Q: A tyrosine stands on a helix of the target, a phosphoesterase from Leptotrichiaceae, among nonpolar and charged neighbours. How does this 65-residue minibinder meet it?

Target: MKILLCSDSHKDLNYFYEVIKKENPELIIFAGDHSMDAIEMSYAVDIPFYIVKGNCDYDDYSTKEILELDIESMGKVILTHGHLFNVKLNMNSIYNYGVEKNANYVIFGHTHRQHKSEYRNIFFINPGAIINHEYAIIENGVLEFKGAMI

Starting binder: QTPFQRYLASLPNALLDKFTPRSSDRQIRRYFPGFTKEHLQEFRFPLVLRGRALKTPEGRAAARQ

Computed backbone of the complex, before any changes:
Amino acid sequence: MKILLCSDSHKDLNYFYEVIKKENPELIIFAGDHSMDAIEMSYAVDIPFYIVKGNCDYDDYSTKEILELDIESMGKVILTHGHLFNVKLNMNSIYNYGVEKNANYVIFGHTHRQHKSEYRNIFFINPGAIINHEYAIIENGVLEFKGAMI
Amino acid sequence: QTPFQRYLASLPNALLDKFTPRSSDRQIRRYFPGFTKEHLQEFRFPLVLRGRALKTPEGRAAARQ
């Protein structure tokens, strides 16, 4: 199963769409900022999305801030933007949350920086920001960070 | 730009205004019965961009051409 991990599109719909066309994923996981970018993209592409809102999505009242997902190829996944856990300061709060939830993966954004860490057998992944032309792919349990002109 | 993208860019705004990105495949195929799934995706994405453009005075003026 090929999964697109992305975040922080900040209105760059053209690059977001080109990534989707290039990668042709079976599932898209979007970690916020702006949730509406992903929602509207989900109208155009025939691919399932999981979407959370970020700190810039204050006018989106229907999208959740945190999702707890069961994804067959990944196990238990926590999806959040990261702002609620102060990830720009340090990883302590989001690490503790991942442990509390017995997660296999925690996918987040907010920092606009690609990140992979492991804490207590939980992988914490930030795909980077679509606005910076960064994203990640998980395929058959293999994570690949990408950031190239399309 | 593909030939299909050029075809879409040539469509009149009055026709495009009959649709939103949320229009069903059946609704779109009523006007374009030969559209594949890939054609439908390529049709919908410009509608997303158009919807955003129409939120500004500049975009609304451009759409009236």

A: All structures and outcomes here are computed, and experiments might show otherwise. The binder's fourth helix surrounds that tyrosine, Tyr17, with Gln41, Glu42 and Phe45. Further along, binder Leu49 and Arg52 touch target Leu13, while Pro21 and Arg22 in a binder loop rest against target Tyr43.

Q: Does the binder bind better with Arg22 to Lys, Lys37 to Leu and Gln41 to Glu?

A: No, it is predicted to bind far worse. Leucine cannot keep Lys37's salt bridge to target Asp46, and Glu41 adds negative charge nearby, which may repel that aspartate. The variant has no reliable placement on the target, so its new contacts are unknown.

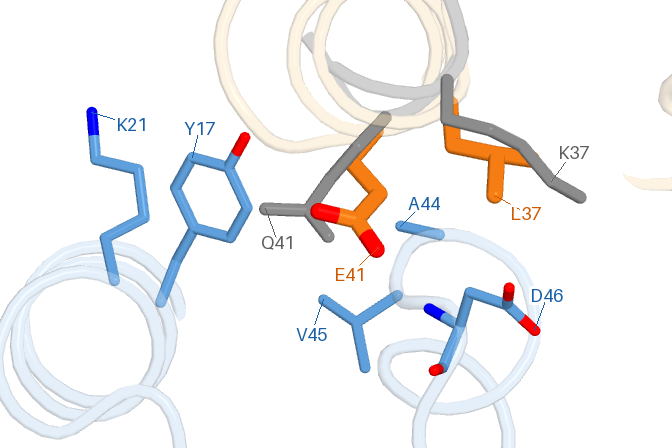
Binder edits Gln41 to Glu and Lys37 to Leu are overlaid on the earlier pose, with old side chains gray, new ones orange and target residues, including Tyr17 and Asp46, blue. Here and below, any dashes link polar atoms that lie close in one sampled model; the description keeps to bonds found in a majority of the models.

Q: Would a variant with Glu42 to Phe and Arg44 to Tyr bind more weakly than the start, or more strongly?

A: Far more weakly, the predictions say. Binder Glu42 hydrogen-bonds to target Tyr17 and pairs with target Lys21, and phenylalanine can do neither. Binder Arg44 lies against target Ala44, where a rigid ring may fit poorly. No dependable bound structure emerges to separate these possibilities.

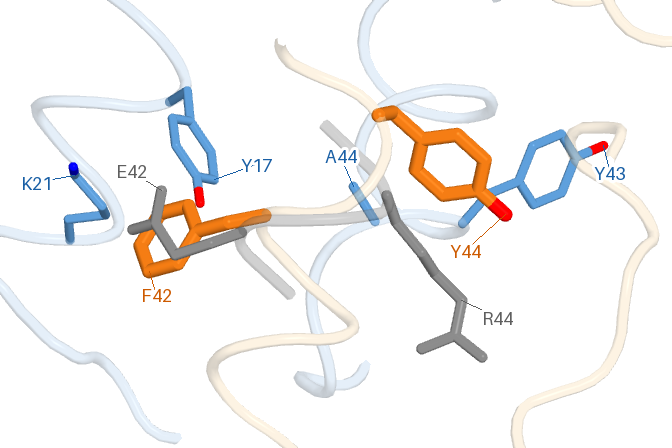
Binder edits Glu42 to Phe and Arg44 to Tyr are overlaid on the earlier pose near target Tyr17, Lys21 and Ala44.

Q: What is the expected outcome of Arg22 to His with Lys37 to Met?

A: Binding is expected to be greatly impaired, with no clear docking position. Histidine shortens the side chain lying on target Tyr43, and methionine removes the charge paired with target Asp46. Either could contribute.

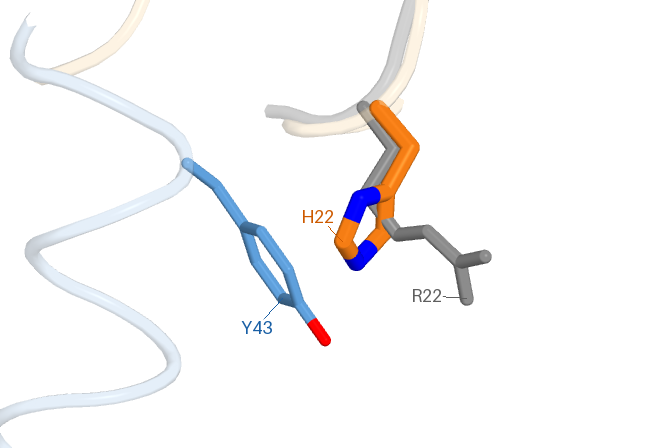
Binder edit Arg22 to His is overlaid on the earlier pose beside target Tyr43.

Q: How would you characterise Arg22 to Leu with Phe45 to Leu?

A: Very unfavourable: predicted binding suffers badly. Binder Phe45 nestles among target Leu13, Asn14, Tyr17 and Met41, and the smaller leucine may underfill that patch. The loop contact with target Tyr43 is edited too, and the new arrangement is uncertain.

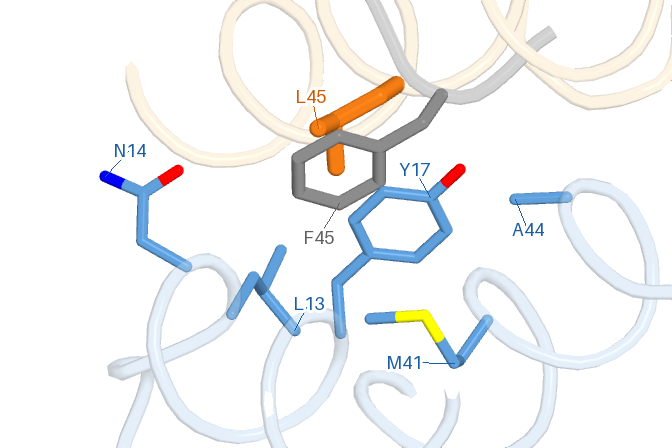
Binder edit Phe45 to Leu appears among target Leu13, Asn14, Tyr17 and Met41.

Q: Is binding better with Arg44 to Phe, Phe45 to Met and Arg52 to Tyr?

A: No, it is computed to be far worse. Tyrosine cannot replace binder Arg52's salt bridges to target Asp37 and Glu40. The central Phe45 ring also goes, and the residue facing target Ala44 changes. No trustworthy complex shows which matters most.

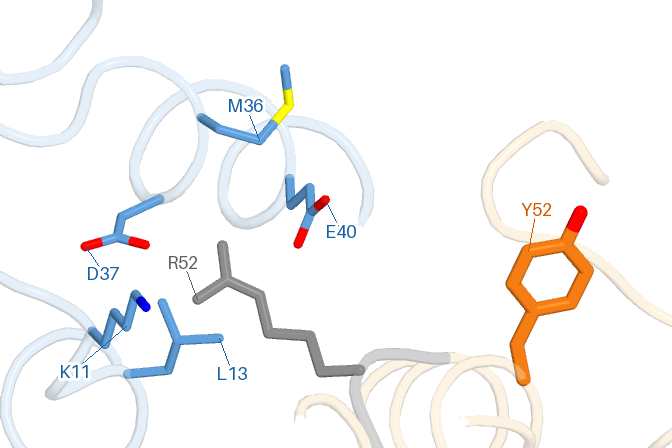
Binder edit Arg52 to Tyr is overlaid on the earlier pose near target Leu13, Asp37 and Glu40.

Q: Would Glu42 to Gln, Val48 to Leu and Arg52 to Gln weaken binding or strengthen it?

A: They are predicted to weaken it greatly, leaving the binder's position unresolved. Glutamine can hydrogen-bond but lacks the charge to pair with target Lys21, Asp37 or Glu40, so polarity alone may be insufficient. Leucine also reshapes binder position 48, which rests on target Glu40.

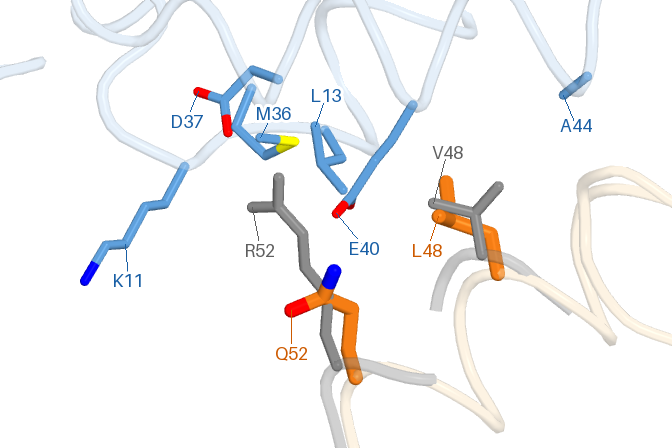
Binder edits Arg52 to Gln and Val48 to Leu are overlaid on the earlier pose near target Asp37 and Glu40.

Q: What should we expect from Asp17 to Ala, Arg22 to Lys and Val48 to Ile?

A: Improved predicted binding, and all three edits carry forward into the best design so far. Binder Lys22 keeps the contact with target Tyr43, and Ile48 keeps the one with target Glu40. Binder position 17, in the second helix, has no stable target contact before or after. Isoleucine may pack more fully, but the unchanged partners do not explain the gain.

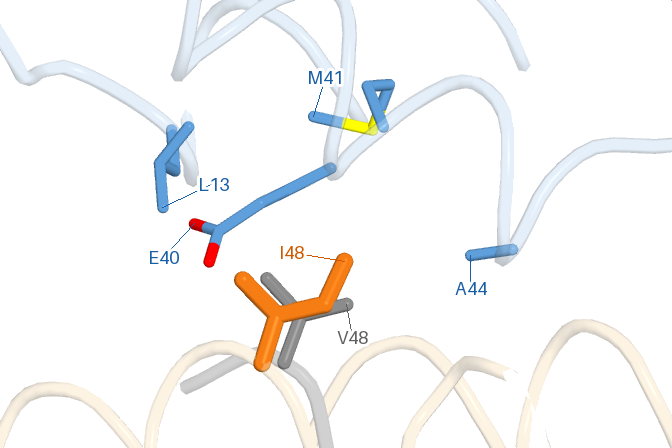
Binder edit Val48 to Ile appears near target Leu13, Glu40, Met41 and Ala44.

Q: What is the effect of Gln5 to Met, Gln41 to Pro and Phe45 to Leu?

A: Very unfavourable: modelled binding falls sharply, without a convincing bound arrangement. Binder Gln5 only grazes target Lys21, whereas Gln41 lies against target Tyr17 and Val45. Proline lacks a backbone hydrogen-bond donor and may distort the binding helix, just a turn from where Phe45 loses its ring.

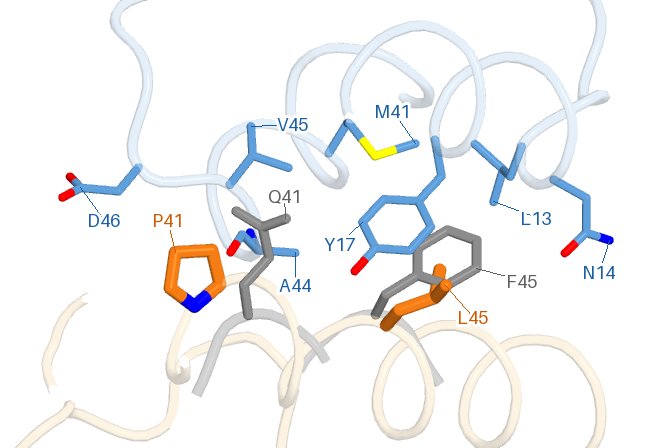
Binder edits Phe45 to Leu and Gln41 to Pro are overlaid on the earlier pose near target Tyr17, Met41 and Val45.

Q: Does the binder do better with Lys22 to Glu, Glu42 to Arg and Phe45 to Leu?

A: No, predicted binding is far worse. Binder Arg42 would face target Lys21 with a like charge, plausibly turning attraction into repulsion. The charge beside target Tyr43 also reverses and the central ring is removed, though the resulting contacts cannot be established.

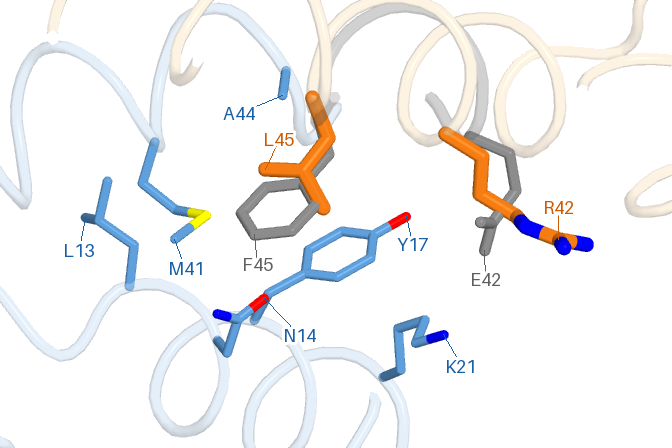
Binder edits Phe45 to Leu and Glu42 to Arg are overlaid on the earlier pose near target Leu13, Tyr17 and Lys21.

Q: Would a variant with Leu8 to Ile and Pro46 to Phe bind more weakly than the best design so far, or more strongly?

A: More strongly, by prediction, and both edits are kept. Neither position steadily touches the target before or after, yet binder Gln41 gains a hydrogen bond to target Tyr17. Removing a proline from the fourth helix may let it sit better, but the Leu8 edit in the first helix could also contribute.

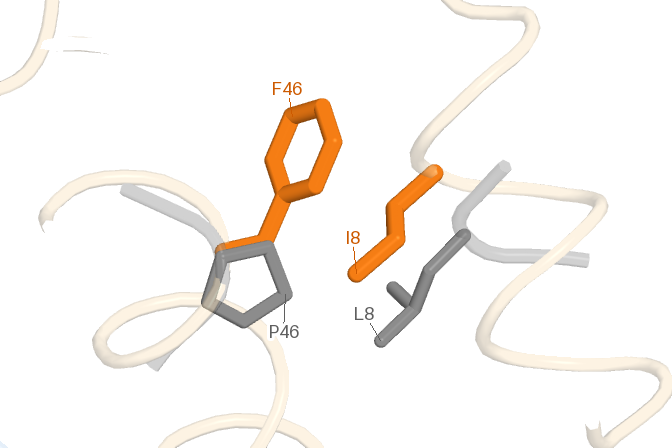
Binder edits Leu8 to Ile and Pro46 to Phe appear with no target residue close enough to draw.

Q: What is the expected outcome of Gln1 to Met, Lys22 to Gln and His39 to Gln?

A: Binding is expected to be comparable, and the edits are not kept. Binder positions 1 and 39 make no lasting target contact in either form. Gln22 rests on target Tyr43 as lysine does, suggesting that this contact needs no positive charge.

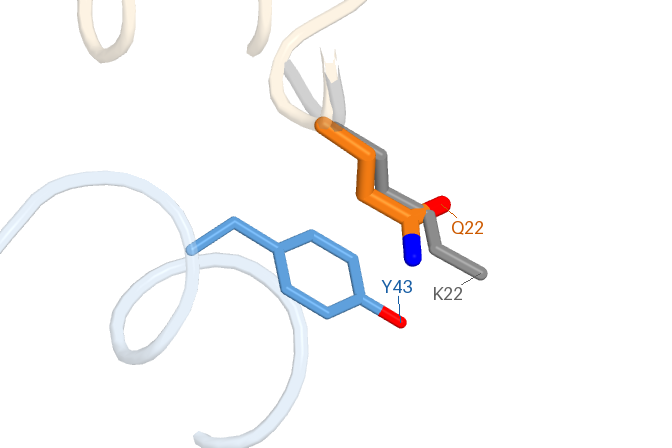
Binder edit Lys22 to Gln appears beside target Tyr43.

Q: How would you characterise Gln41 to Met, Phe45 to Ala and Leu49 to Gln?

A: Very unfavourable: computed binding suffers heavily, and the binder has no settled placement. Methionine gives up Gln41's hydrogen bond to target Tyr17, alanine leaves only a methyl where the ring sits, and Gln49 brings a polar group to target Leu13. Together they probably strip away much of the central packing.

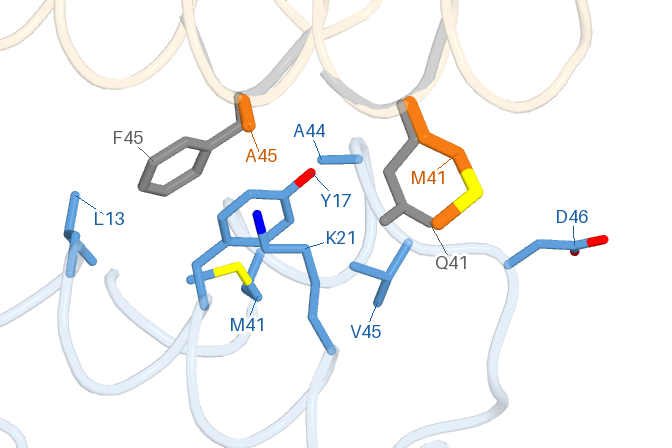
Binder edits Phe45 to Ala and Gln41 to Met are overlaid on the earlier pose near target Leu13, Tyr17 and Val45.

Q: Is binding better with Gln41 to Asn, Glu42 to Lys and Phe45 to Tyr?

A: No, it is predicted to be far worse. All three binder positions touch target Tyr17. Asparagine may be too short for the hydrogen bond, lysine may repel target Lys21, and the added hydroxyl may be costly to bury. Without a reliable complex, these remain inferences.

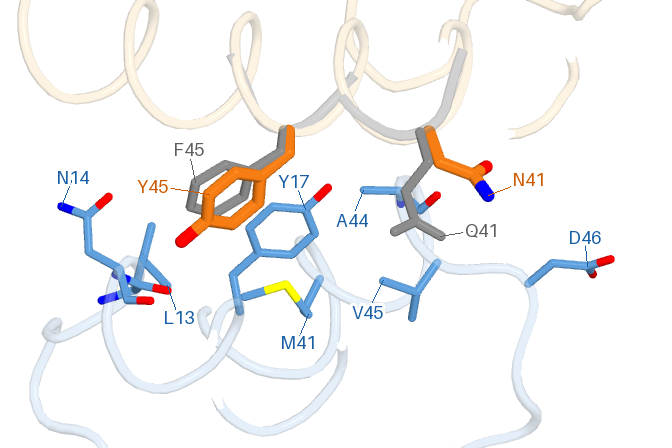
Binder edits Phe45 to Tyr and Gln41 to Asn are overlaid on the earlier pose near target Tyr17, Met41 and Val45.

Q: Would Glu42 to Asp, Ile48 to Ala and Leu49 to Met make binding weaker or stronger?

A: Much weaker in the predictions, with the bound geometry uncertain. Aspartate keeps the charge but has less reach toward target Tyr17 and Lys21. Alanine offers target Glu40 less surface, and methionine changes the shape meeting target Leu13. Fit may therefore matter even when the chemistry is similar.

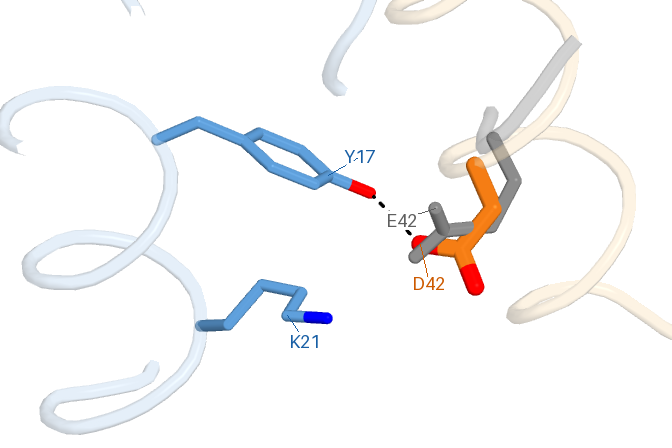
Binder edit Glu42 to Asp appears beside target Tyr17 and Lys21.

Q: What should we expect from Ala9 to Glu, Ile48 to Val and Ala53 to Tyr?

A: Comparable predicted binding, so the best design so far stands. Binder Val48 still meets target Glu40, and positions 9 and 53 have no steady target partner either way. Binder Phae45 loses its contact with target Asn14 at no evident overall cost. Either valine or isoleucine seems adequate at 48.

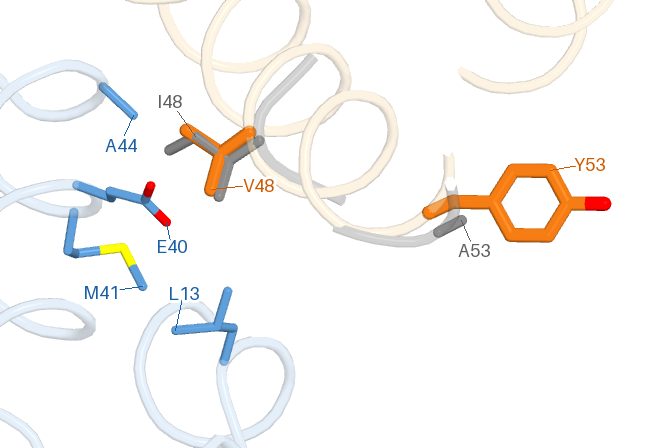
Binder edits Ile48 to Val and Ala53 to Tyr appear with target Leu13, Glu40 and Met41.

Q: What is the effect of Arg44 to Leu, Phe45 to Met and Ile48 to Val?

A: Unfavourable: modelled binding suffers. Binder Leu44 and Val48 retain the contacts with target Ala44 and Glu40. Binder Met45 still reaches target Leu13, Tyr17 and Met41, trading Asn14 for Ala44. A flexible chain may fill that patch less well than a flat ring, though losing binder Arg44 could matter too.

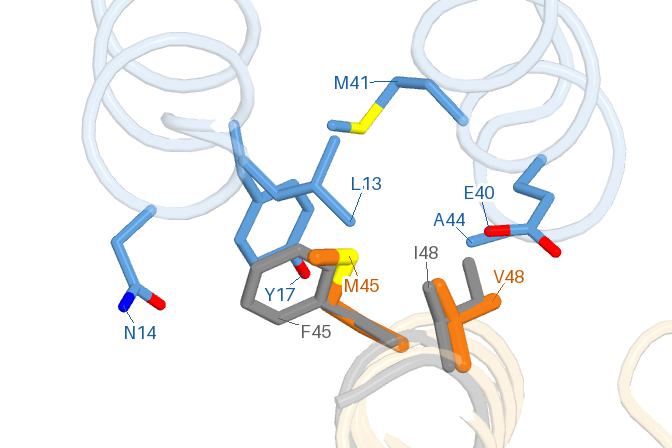
Binder edits Phe45 to Met and Ile48 to Val appear among target Leu13, Tyr17, Glu40 and Met41.

Q: Does the binder bind better with Gln5 to Glu, Lys22 to Gln and Gln41 to Glu?

A: No, it is predicted to bind worse. Binder Glu41 keeps its contacts with target Tyr17 and Val45 and gains a salt bridge to target Lys21, but binder Glu42 loses its hold on both Tyr17 and Lys21. The adjacent glutamates may compete for the same partners. Binder position 5 also loses its faint touch on that lysine, while Gln22 stays against target Tyr43.

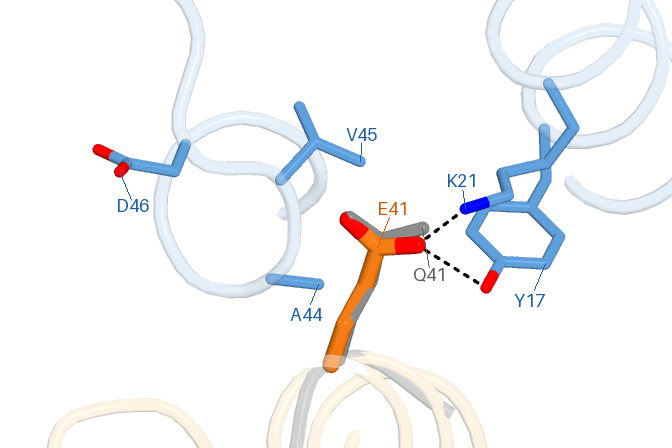
Binder edit Gln41 to Glu appears near target Tyr17, Lys21 and Val45.

Q: Which design is best overall?

A: The one carrying Leu8 to Ile, Asp17 to Ala, Arg22 to Lys, Pro46 to Phe and Val48 to Ile. It is predicted to bind far better than the start, with a confidently modelled interface.

Final binder: QTPFQRYIASLPNALLAKFTPKSSDRQIRRYFPGFTKEHLQEFRFFLILRGRALKTPEGRAAARQ

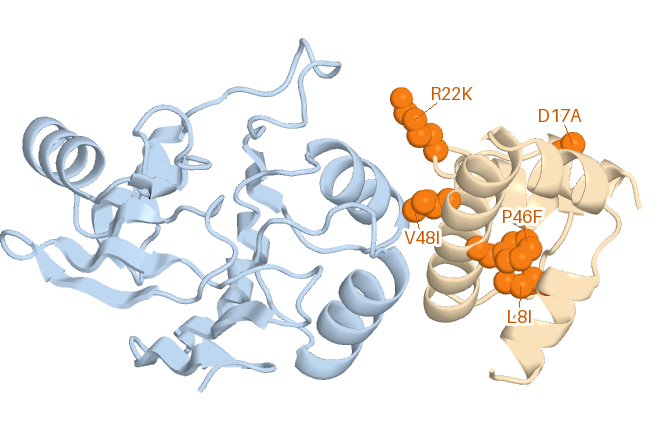
The whole final complex shows the target in pale blue and the binder in pale orange, with side chains that differ from the start as orange spheres.

Q: What does this target want from a binder?

A: The predictions favour a helix with a nonpolar centre and matched charges on either side. Binder Phe45 supplies a ring for target Leu13, Tyr17 and Met41, supported by Leu49 and by isoleucine or valine at 48. Neutral Gln41 and acidic Glu42 hydrogen-bond to target Tyr17, with Glu42 also pairing with target Lys21. Binder Arg52 answers target Asp37 and Glu40, and binder Arg44 covers target Ala44. In the binder loop, Pro21 and either lysine or glutamine at 22 meet target Tyr43.

The predictions argue against replacing binder Phe45, removing the charges at 42 and 52, or putting a second acid at 41. Nonpolar replacements for binder Lys37 also accompany poor outcomes, although its salt bridge is absent from the final interface. Keeping proline out of the binding helix may help, even where it would not touch the target. Every variant combines edits, so each of these preferences is an inference.